The surface this binder covers on a bacterial glutathione peroxidase, an enzyme of a family that reduces peroxides, is made almost entirely of loops. It mixes exposed leucines and a tryptophan with a charged arginine and glutamate. The binder is a helical miniprotein of 84 residues. All structures and binding outcomes described here come from computation, and none has been measured.

Target sequence: MSIYEIIVQKQDGTDQSMSDFQGQVLLVVNTAPGCGLAPQYKELQELYDIYKDKGFVVLDFPCNQFLNQAPGSDEEINQTCSLTYGTSFPRFAKIEVNGAGASPLYRYLKKEKSTLLGGRIEWNFTKFLVDRQGRVVKRYLPTTSPLKLKEDIELYLEK

Starting binder: QEEFELDEDNIEMVKYFAKEMGKEEMIEYMKDQFEDFLEDDDDDEEAEEEFEEILKGVDEDNPLEAFIKFMKLIAKIRKKKKKQ

The predicted pose of the binder on its target:
Amino acid sequence: MSIYEIIVQKQDGTDQSMSDFQGQVLLVVNTAPGCGLAPQYKELQELYDIYKDKGFVVLDFPCNQFLNQAPGSDEEINQTCSLTYGTSFPRFAKIEVNGAGASPLYRYLKKEKSTLLGGRIEWNFTKFLVDRQGRVVKRYLPTTSPLKLKEDIELYLEK
Amino acid sequence: QEEFELDEDNIEMVKYFAKEMGKEEMIEYMKDQFEDFLEDDDDDEEAEEEFEEILKGVDEDNPLEAFIKFMKLIAKIRKKKKKQ
Repeated sequence: MSIYEIIVQKQDGTDQSMSDFQGQVLLVVNTAPGCGLAPQYKELQELYDIYKDKGFVVLDFPCNQFLNQAPGSDEEINQTCSLTYGTSFPRFAKIEVNGAGASPLYRYLKKEKSTLLGGRIEWNFTKFLVDRQGRVVKRYLPTTSPLKLKEDIELYLEK
Repeated sequence: QEEFELDEDNIEMVKYFAKEMGKEEMIEYMKDQFEDFLEDDDDDEEAEEEFEEILKGVDEDNPLEAFIKFMKLIAKIRKKKKKQ
């Protein structure tokens, strides 16, 4: 199975194929604007600003499963993320990342890279790096600063 | 080395959890992670007993210590499943 066979849902309820991102380096992140790690939105935006013209994109998947820190509608989440944190990278419909209702994308990502807790997503702001061929090449813990990923992003942009 | 697998990154994460969560939130988090980690086919009565002892300790122990014990339990269970 390829990541490019997976369909995700945009916030307007329409489907989008992950194949739309073929050839790009992807940073896939489950997020929550109410989280103590929400300052990472600004770091993610900084990465996007630096690398977007070189074929890099941040894919933002809001998730309410960790202490209900992403409550409300997709519209309310967009307003908070845009106004408070200034984000402009693609944001998708709110999903689940763990359990029986987990998004197909996250079932795939978890199978490709695990941590001490196995495949399970540990918290808000877990990050997956995907190369230009759609291979999941690295997973980062919630507390890892996005700016520490620069060297890895540059490496996979050059491949 | 895997049975002592709380490297610096995982320790930093559990330190964050200990600051961010109150007692009730920690219990809920640990229950969610543990239940999903043990699928329907798992029959590990010993692990369940150890988990219950960790939960009892949350009331009286240092929150960081409780998370470390929890992470070590998960690592032990994973090591057991890998050999099977």

In the starting model, Met13, Tyr16 and Phe17 of binder helix 1, the loop residue Met21, and Tyr29 of helix 2 gather around the target's Glu122 and Trp123. Further along helix 2, Gln33 and Asp36 meet the target's Arg120, while helix 4 lies against the target loop from Thr115 to Gly118. Every change is made in the binder, and each step is compared with the baseline, the best design up to that point.

## Step 1: Position 10

What happens when N10Q lengthens an amide side chain in helix 1?

The design is predicted to bind about as well as before, so the starting sequence remains the baseline. Asn10 only grazes the target's Leu116 and Leu141. The longer glutamine settles against Leu116, but the binder's Ala75 loses its hold on that same leucine, so the two effects may cancel.

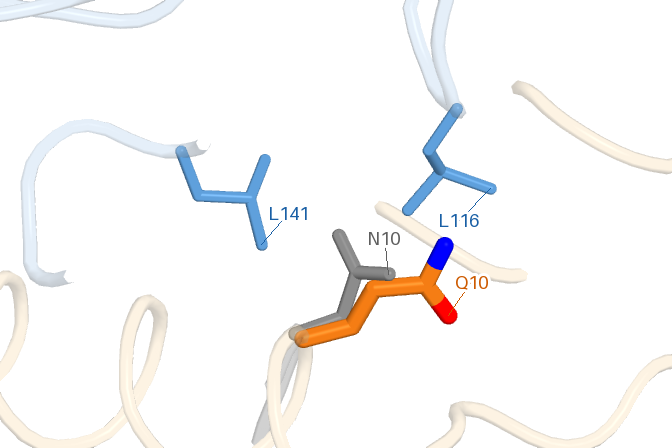
N10Q near Leu116 and Leu141, with the old side chain in gray, the new one in orange and the target's residues in blue. These views use one predicted model apiece and draw its polar contacts as dashes; the text counts only contacts that most of the models share.

## Step 2: Position 33

How does Q33F, an aromatic ring in place of an amide in helix 2, affect binding?

It is predicted to bind better, and Q33F enters the baseline. Gln33 lies against the target's Arg120 and hydrogen bonds to it; phenylalanine keeps the packing without the bond. A ring offers a broad face to arginine's long chain and flat, charged tip, which plausibly outweighs an exposed hydrogen bond. In helix 4, the binder's Arg78 gains contact with the target's Leu117, while Met71 loses Leu116.

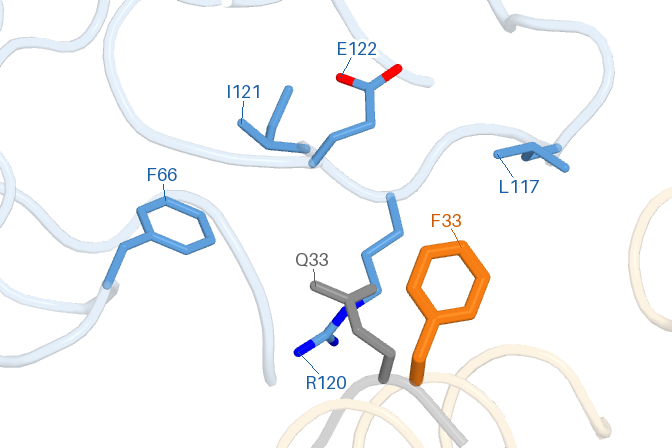
Q33F beside the target's Leu117, Arg120, Ile121 and Glu122.

## Step 3: Positions 12, 25 and 29

What follows from E12S+E25A+Y29F, which trims polar groups from helices 1 and 2?

Predicted binding is far worse, and the changes are dropped. The model can no longer place the binder reliably, so only the old contacts can guide an explanation. Glu12 has no lasting contact, but Glu25 rests on the target's Leu67, and Tyr29 both touches Trp123 and hydrogen bonds to the backbone of Glu122. Phenylalanine lacks the hydroxyl for that bond, and alanine has little reach. Either loss could matter, and this step cannot separate the three changes.

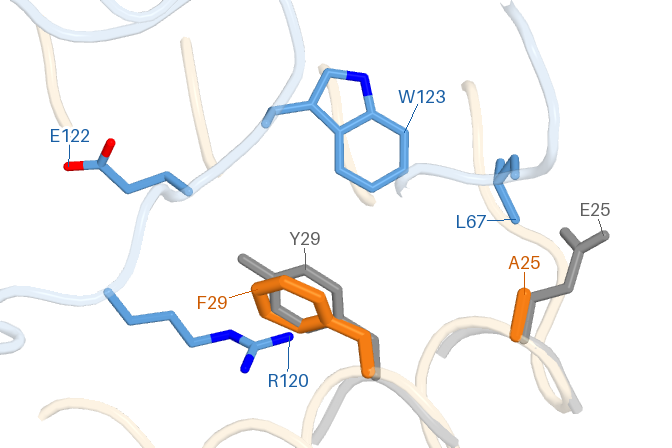
Y29F and E25A with the target's Leu67, Arg120, Glu122 and Trp123.

## Step 4: Positions 16, 71 and 78

How does the binder fare with Y16W+M71L+R78G, spanning helices 1 and 4?

This combination is predicted to bind worse and is not kept. Trp16 retains tyrosine's contacts with the target's Leu37 and Thr143 and adds Gly36, but loses Trp123. Leu71 touches the target's Leu117 just as methionine does. Gly78 gives up everything arginine provides: hydrogen bonds to the target's Ser114 and the Thr115 backbone, and packing against Leu117 and Gly118. Glycine also tends to loosen helices, so position 78 is a likely contributor, though it is not tested alone.

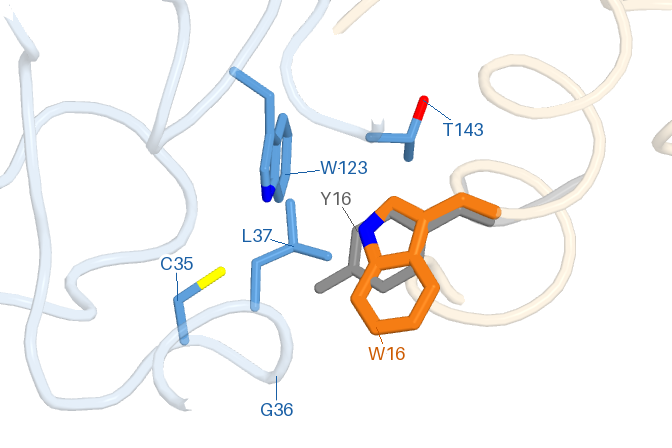
Y16W among the target's Gly36, Leu37, Trp123 and Thr143.

## Step 5: Positions 22, 32 and 78

What is the effect of G22N+D32E+R78Y, in a loop, helix 2 and helix 4 respectively?

The result is predicted to bind better, and all three changes join the baseline. Position 22 makes no lasting contact with either residue, and Glu32, like aspartate, only brushes the target's Arg120 here. Tyr78 loses arginine's bond to the target's Thr115 backbone, but still hydrogen bonds to Ser114 and covers Leu117 and Gly118. A ring with a polar tip seems well suited to this leucine-bearing loop, although the gain belongs to the three changes together.

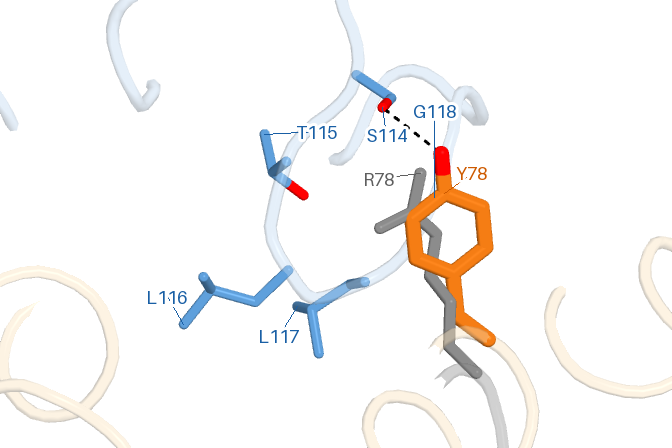
R78Y against the target loop from Ser114 to Gly118.

## Step 6: Position 21

What does M21A do in the loop between helices 1 and 2?

With this single change the design is predicted to bind far worse, and methionine stays. Met21 lies against the target's Trp123, where its flexible, sulfur-containing chain can fit the face of the indole ring. With alanine, the model finds no dependable binding arrangement. The likely reason is that a methyl group cannot supply that nonpolar cover.

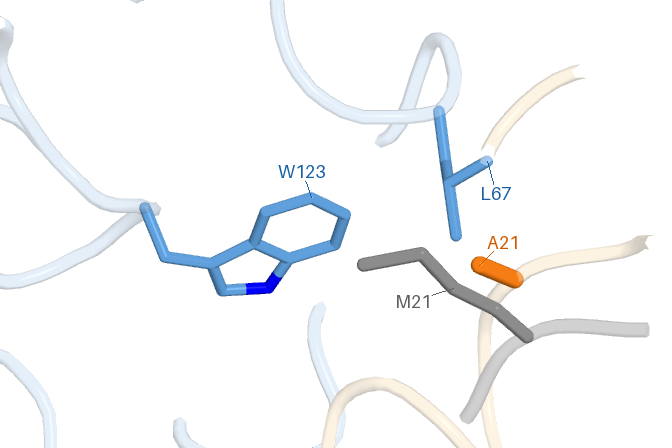
M21A near the target's Leu67 and Trp123.

## Step 7: Position 4

What comes of F4L, near the binder's N-terminus?

Predicted binding is essentially unchanged, and the baseline stands. Phe4 touches the target's Leu116 in the baseline model, whereas the smaller leucine has no consistent contact. That this costs nothing detectable suggests a peripheral interaction, as might be expected from a terminal loop.

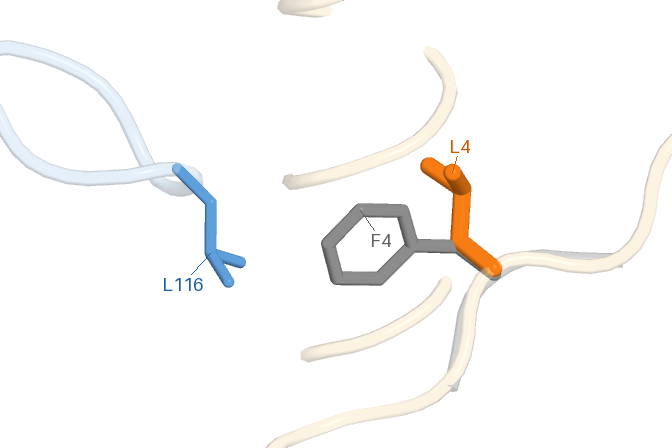
F4L near the target's Leu116.

## Step 8: Position 33

How does the design respond to F33E, which puts a negative charge in helix 2?

It is predicted to bind far worse, so Phe33 is retained. Glu33 does lie against the target's Arg120 and forms a salt bridge with it. Elsewhere, however, the binder's Tyr78 loses its hydrogen bond to Ser114 and its contact with Leu117 on the target. The ring may help seat this whole region, and a carboxylate is costly to strip of water, especially near the binder's acidic Glu32 and Asp36. A new salt bridge does not guarantee a gain.

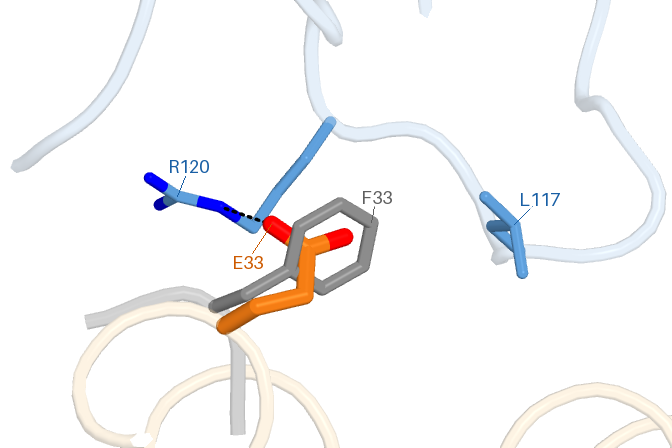
F33E with the target's Leu117 and Arg120.

## Step 9: Position 78

What happens with Y78D, a short acidic side chain in helix 4?

The variant is predicted to bind worse and is set aside. Tyr78 hydrogen bonds to the target's Ser114 and covers Leu117 and Gly118, while aspartate only skims Thr115, Leu116 and Gly118. Arginine and tyrosine both span this loop, and aspartate and glycine do not, so the position appears to need reach and packing surface.

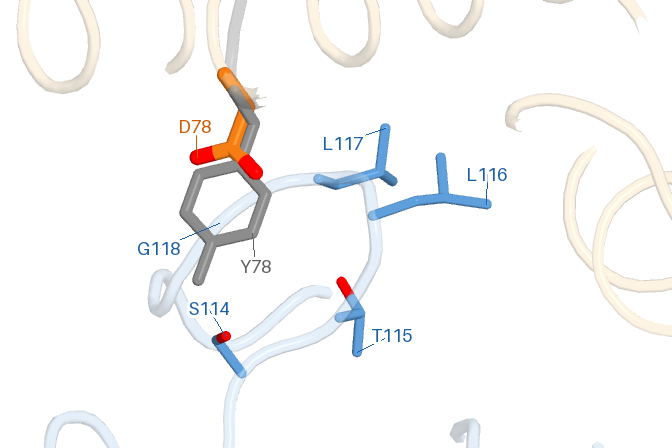
Y78D beside the target's Ser114, Thr115, Leu116, Leu117 and Gly118.

## Step 10: Position 17

How does F17I, a branched aliphatic side chain replacing a ring in helix 1, turn out?

This design is predicted to bind better and becomes the baseline. Ile17 touches the target's Glu122 and Trp123, as phenylalanine does. The difference lies in its neighbors: the binder's Glu20 now rests on Trp123, and Met21 reaches the target's Leu67. A more compact hydrophobic residue may let this end of the helix settle closer.

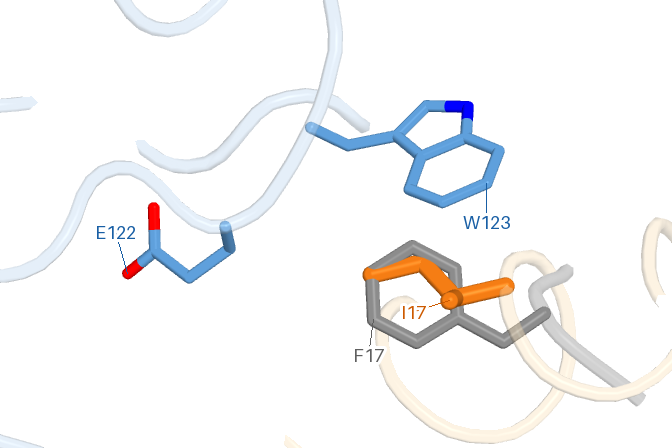
F17I next to the target's Glu122 and Trp123.

## Step 11: Position 2

What does E2I do in the N-terminal loop?

The design is predicted to bind much as the baseline does, and Glu2 stays. Neither residue engages the target, so the added hydrophobic surface has no partner there.

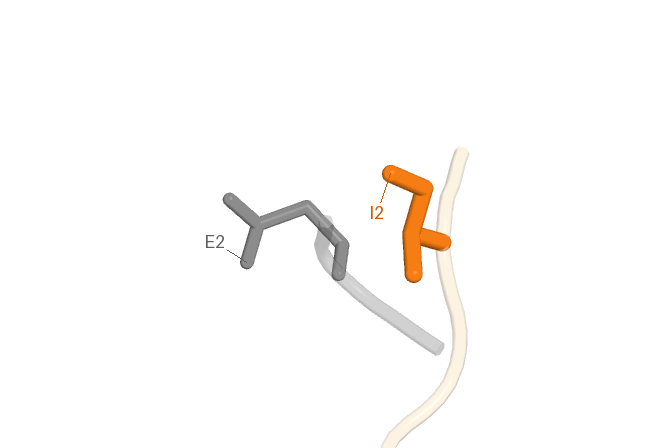
E2I, with no target residue close enough to be drawn.

## Step 12: Position 4

What follows when F4A reduces the side chain to a methyl group?

Predicted binding holds level, and the change is not adopted. In the present baseline Phe4 has no persistent contact with the target, and alanine has none either. The binder's Asn10 picks up the target's Leu141 without evident benefit. Together with F4L, this suggests that the ring contributes little.

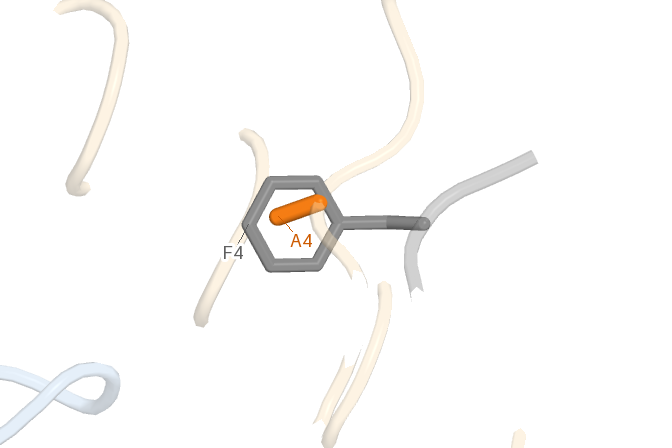
F4A, with no target residue near enough to show.

## Step 13: Positions 9, 16 and 17

How does D9N+Y16S+I17T, all within helix 1, affect the design?

It is predicted to bind far worse, leaving the baseline in place. Asn9, like aspartate, sits at the fringe of the target's Leu141 and Thr143. Ser16 loses tyrosine's packing against Leu37 and Trp123 and only grazes Thr143, while Thr17 keeps Trp123 but loses Glu122. A new hydrogen bond from the binder's Glu20 to the target's Gln69 does not make up the difference. Small polar residues probably leave this nonpolar patch poorly covered, though each change's share is unknown.

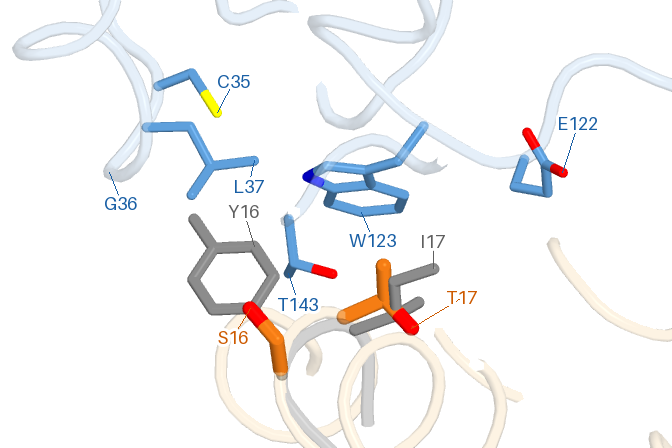
Y16S and I17T facing the target's Leu37, Glu122, Trp123 and Thr143.

## Step 14: Position 81

What is the effect of K81Y, toward the end of helix 4?

There is no appreciable change in predicted binding, so lysine remains. Although this helix carries interface residues, neither Lys81 nor Tyr81 keeps contact with the target, and the ring finds nothing to cover.

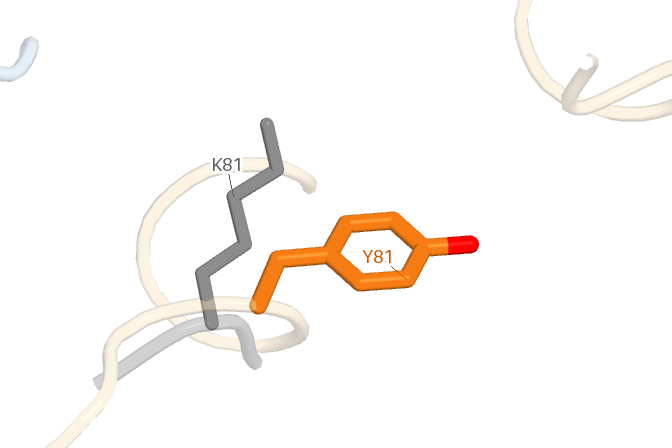
K81Y, with no target residue within drawing distance.

## Step 15: Position 56

How does the binder fare when K56A removes a charge from helix 3?

It is predicted to bind about equally well, and the baseline is unchanged. Position 56 lies off the interface with either side chain, which fits the lack of effect.

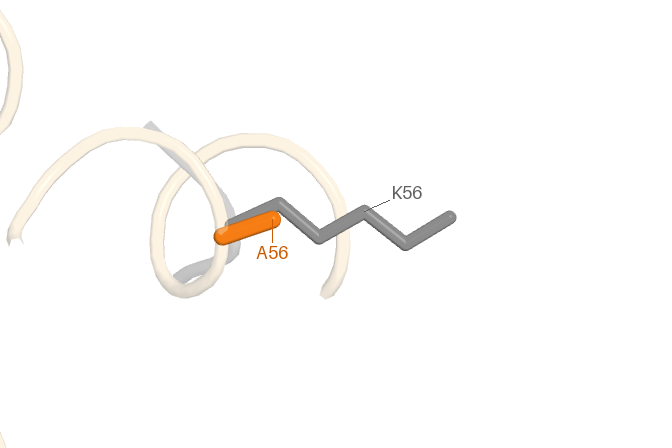
K56A, with no target residue close enough to appear.

## Step 16: Positions 6, 36 and 74

What comes of L6Q+D36E+I74V, in the N-terminal loop, helix 2 and helix 4?

The trio is predicted to bind neither better nor worse and is not carried forward. Gln6 loses leucine's faint touch on the target's Leu116, and Val74 still meets Leu117. Glu36 preserves the salt bridge to the target's Arg120, trading aspartate's packing there for a hydrogen bond to the Gly99 backbone. The main interactions survive, which may explain the tolerance.

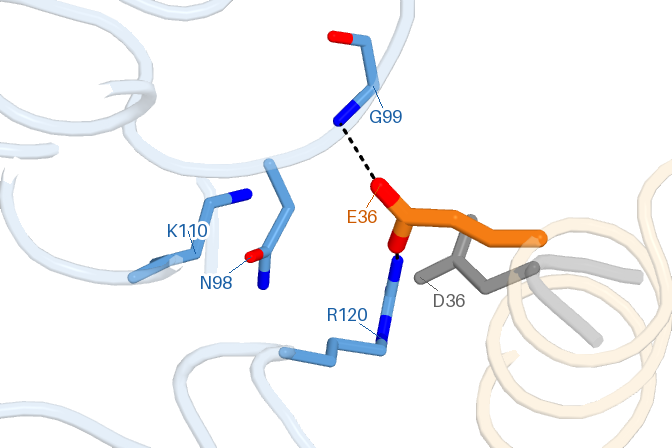
D36E with the target's Asn98, Gly99, Lys110 and Arg120.

## Step 17: Positions 16, 26 and 33

What happens with Y16F+M26L+F33R, across helices 1 and 2?

The design is predicted to bind far worse, and the baseline is kept. Phe16 retains tyrosine's contacts with the target's Leu37, Trp123 and Thr143 and adds Gly36, while position 26 stays out of contact. Arg33 lies against the target's Arg120 and hydrogen bonds to the Ile121 backbone, but it brings two positive charges together. That repulsion, along with the lost ring, is the likeliest cause, although the other changes cannot be cleared.

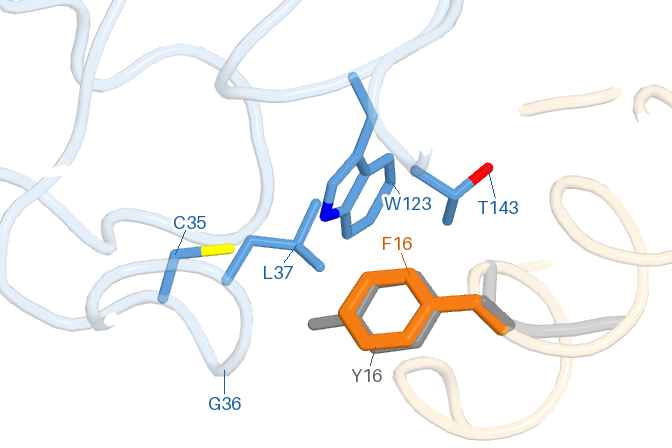
Y16F among the target's Cys35, Gly36, Leu37, Trp123 and Thr143.

## What the target asks of a binder

The best design is the baseline from step 10, carrying F17I+G22N+D32E+Q33F+R78Y. It is predicted to bind far better than the starting design, with a confidently modelled interface.

Final binder: QEEFELDEDNIEMVKYIAKEMNKEEMIEYMKEFFEDFLEDDDDDEEAEEEFEEILKGVDEDNPLEAFIKFMKLIAKIYKKKKKQ

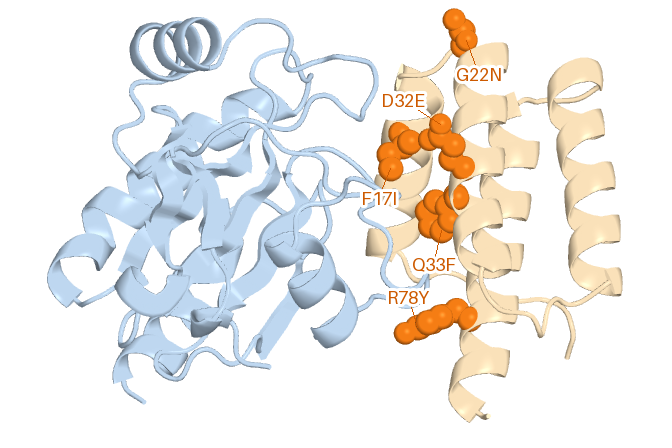
The whole final complex, with the target in pale blue, the binder in pale orange and the side chains that differ from the start as orange spheres.

Around the target's Trp123 and Glu122, the predictions favor close nonpolar cover: methionine at binder position 21, isoleucine over phenylalanine at 17, and tyrosines at 16 and 29, the latter bonding to the Glu122 backbone. Evidence for the tyrosines comes only from combined changes. The binder's Met13, never varied, extends this patch to the target's Leu141 and Pro142.

At the target's Arg120, they favor phenylalanine at binder position 33, flanked by acidic residues at 32 and 36, both of which form salt bridges in the final model. Along the target loop from Ser114 to Gly118, they favor a long side chain with a hydrogen-bonding tip at 78, such as tyrosine, with hydrophobic residues at 71 and 74 against Leu117.

The predictions argue against a charge at binder position 33, short side chains at 21 or 78, and small polar residues at 16 and 17 together. The changes tried at positions 2, 4, 10, 56 and 81 make little difference to predicted binding.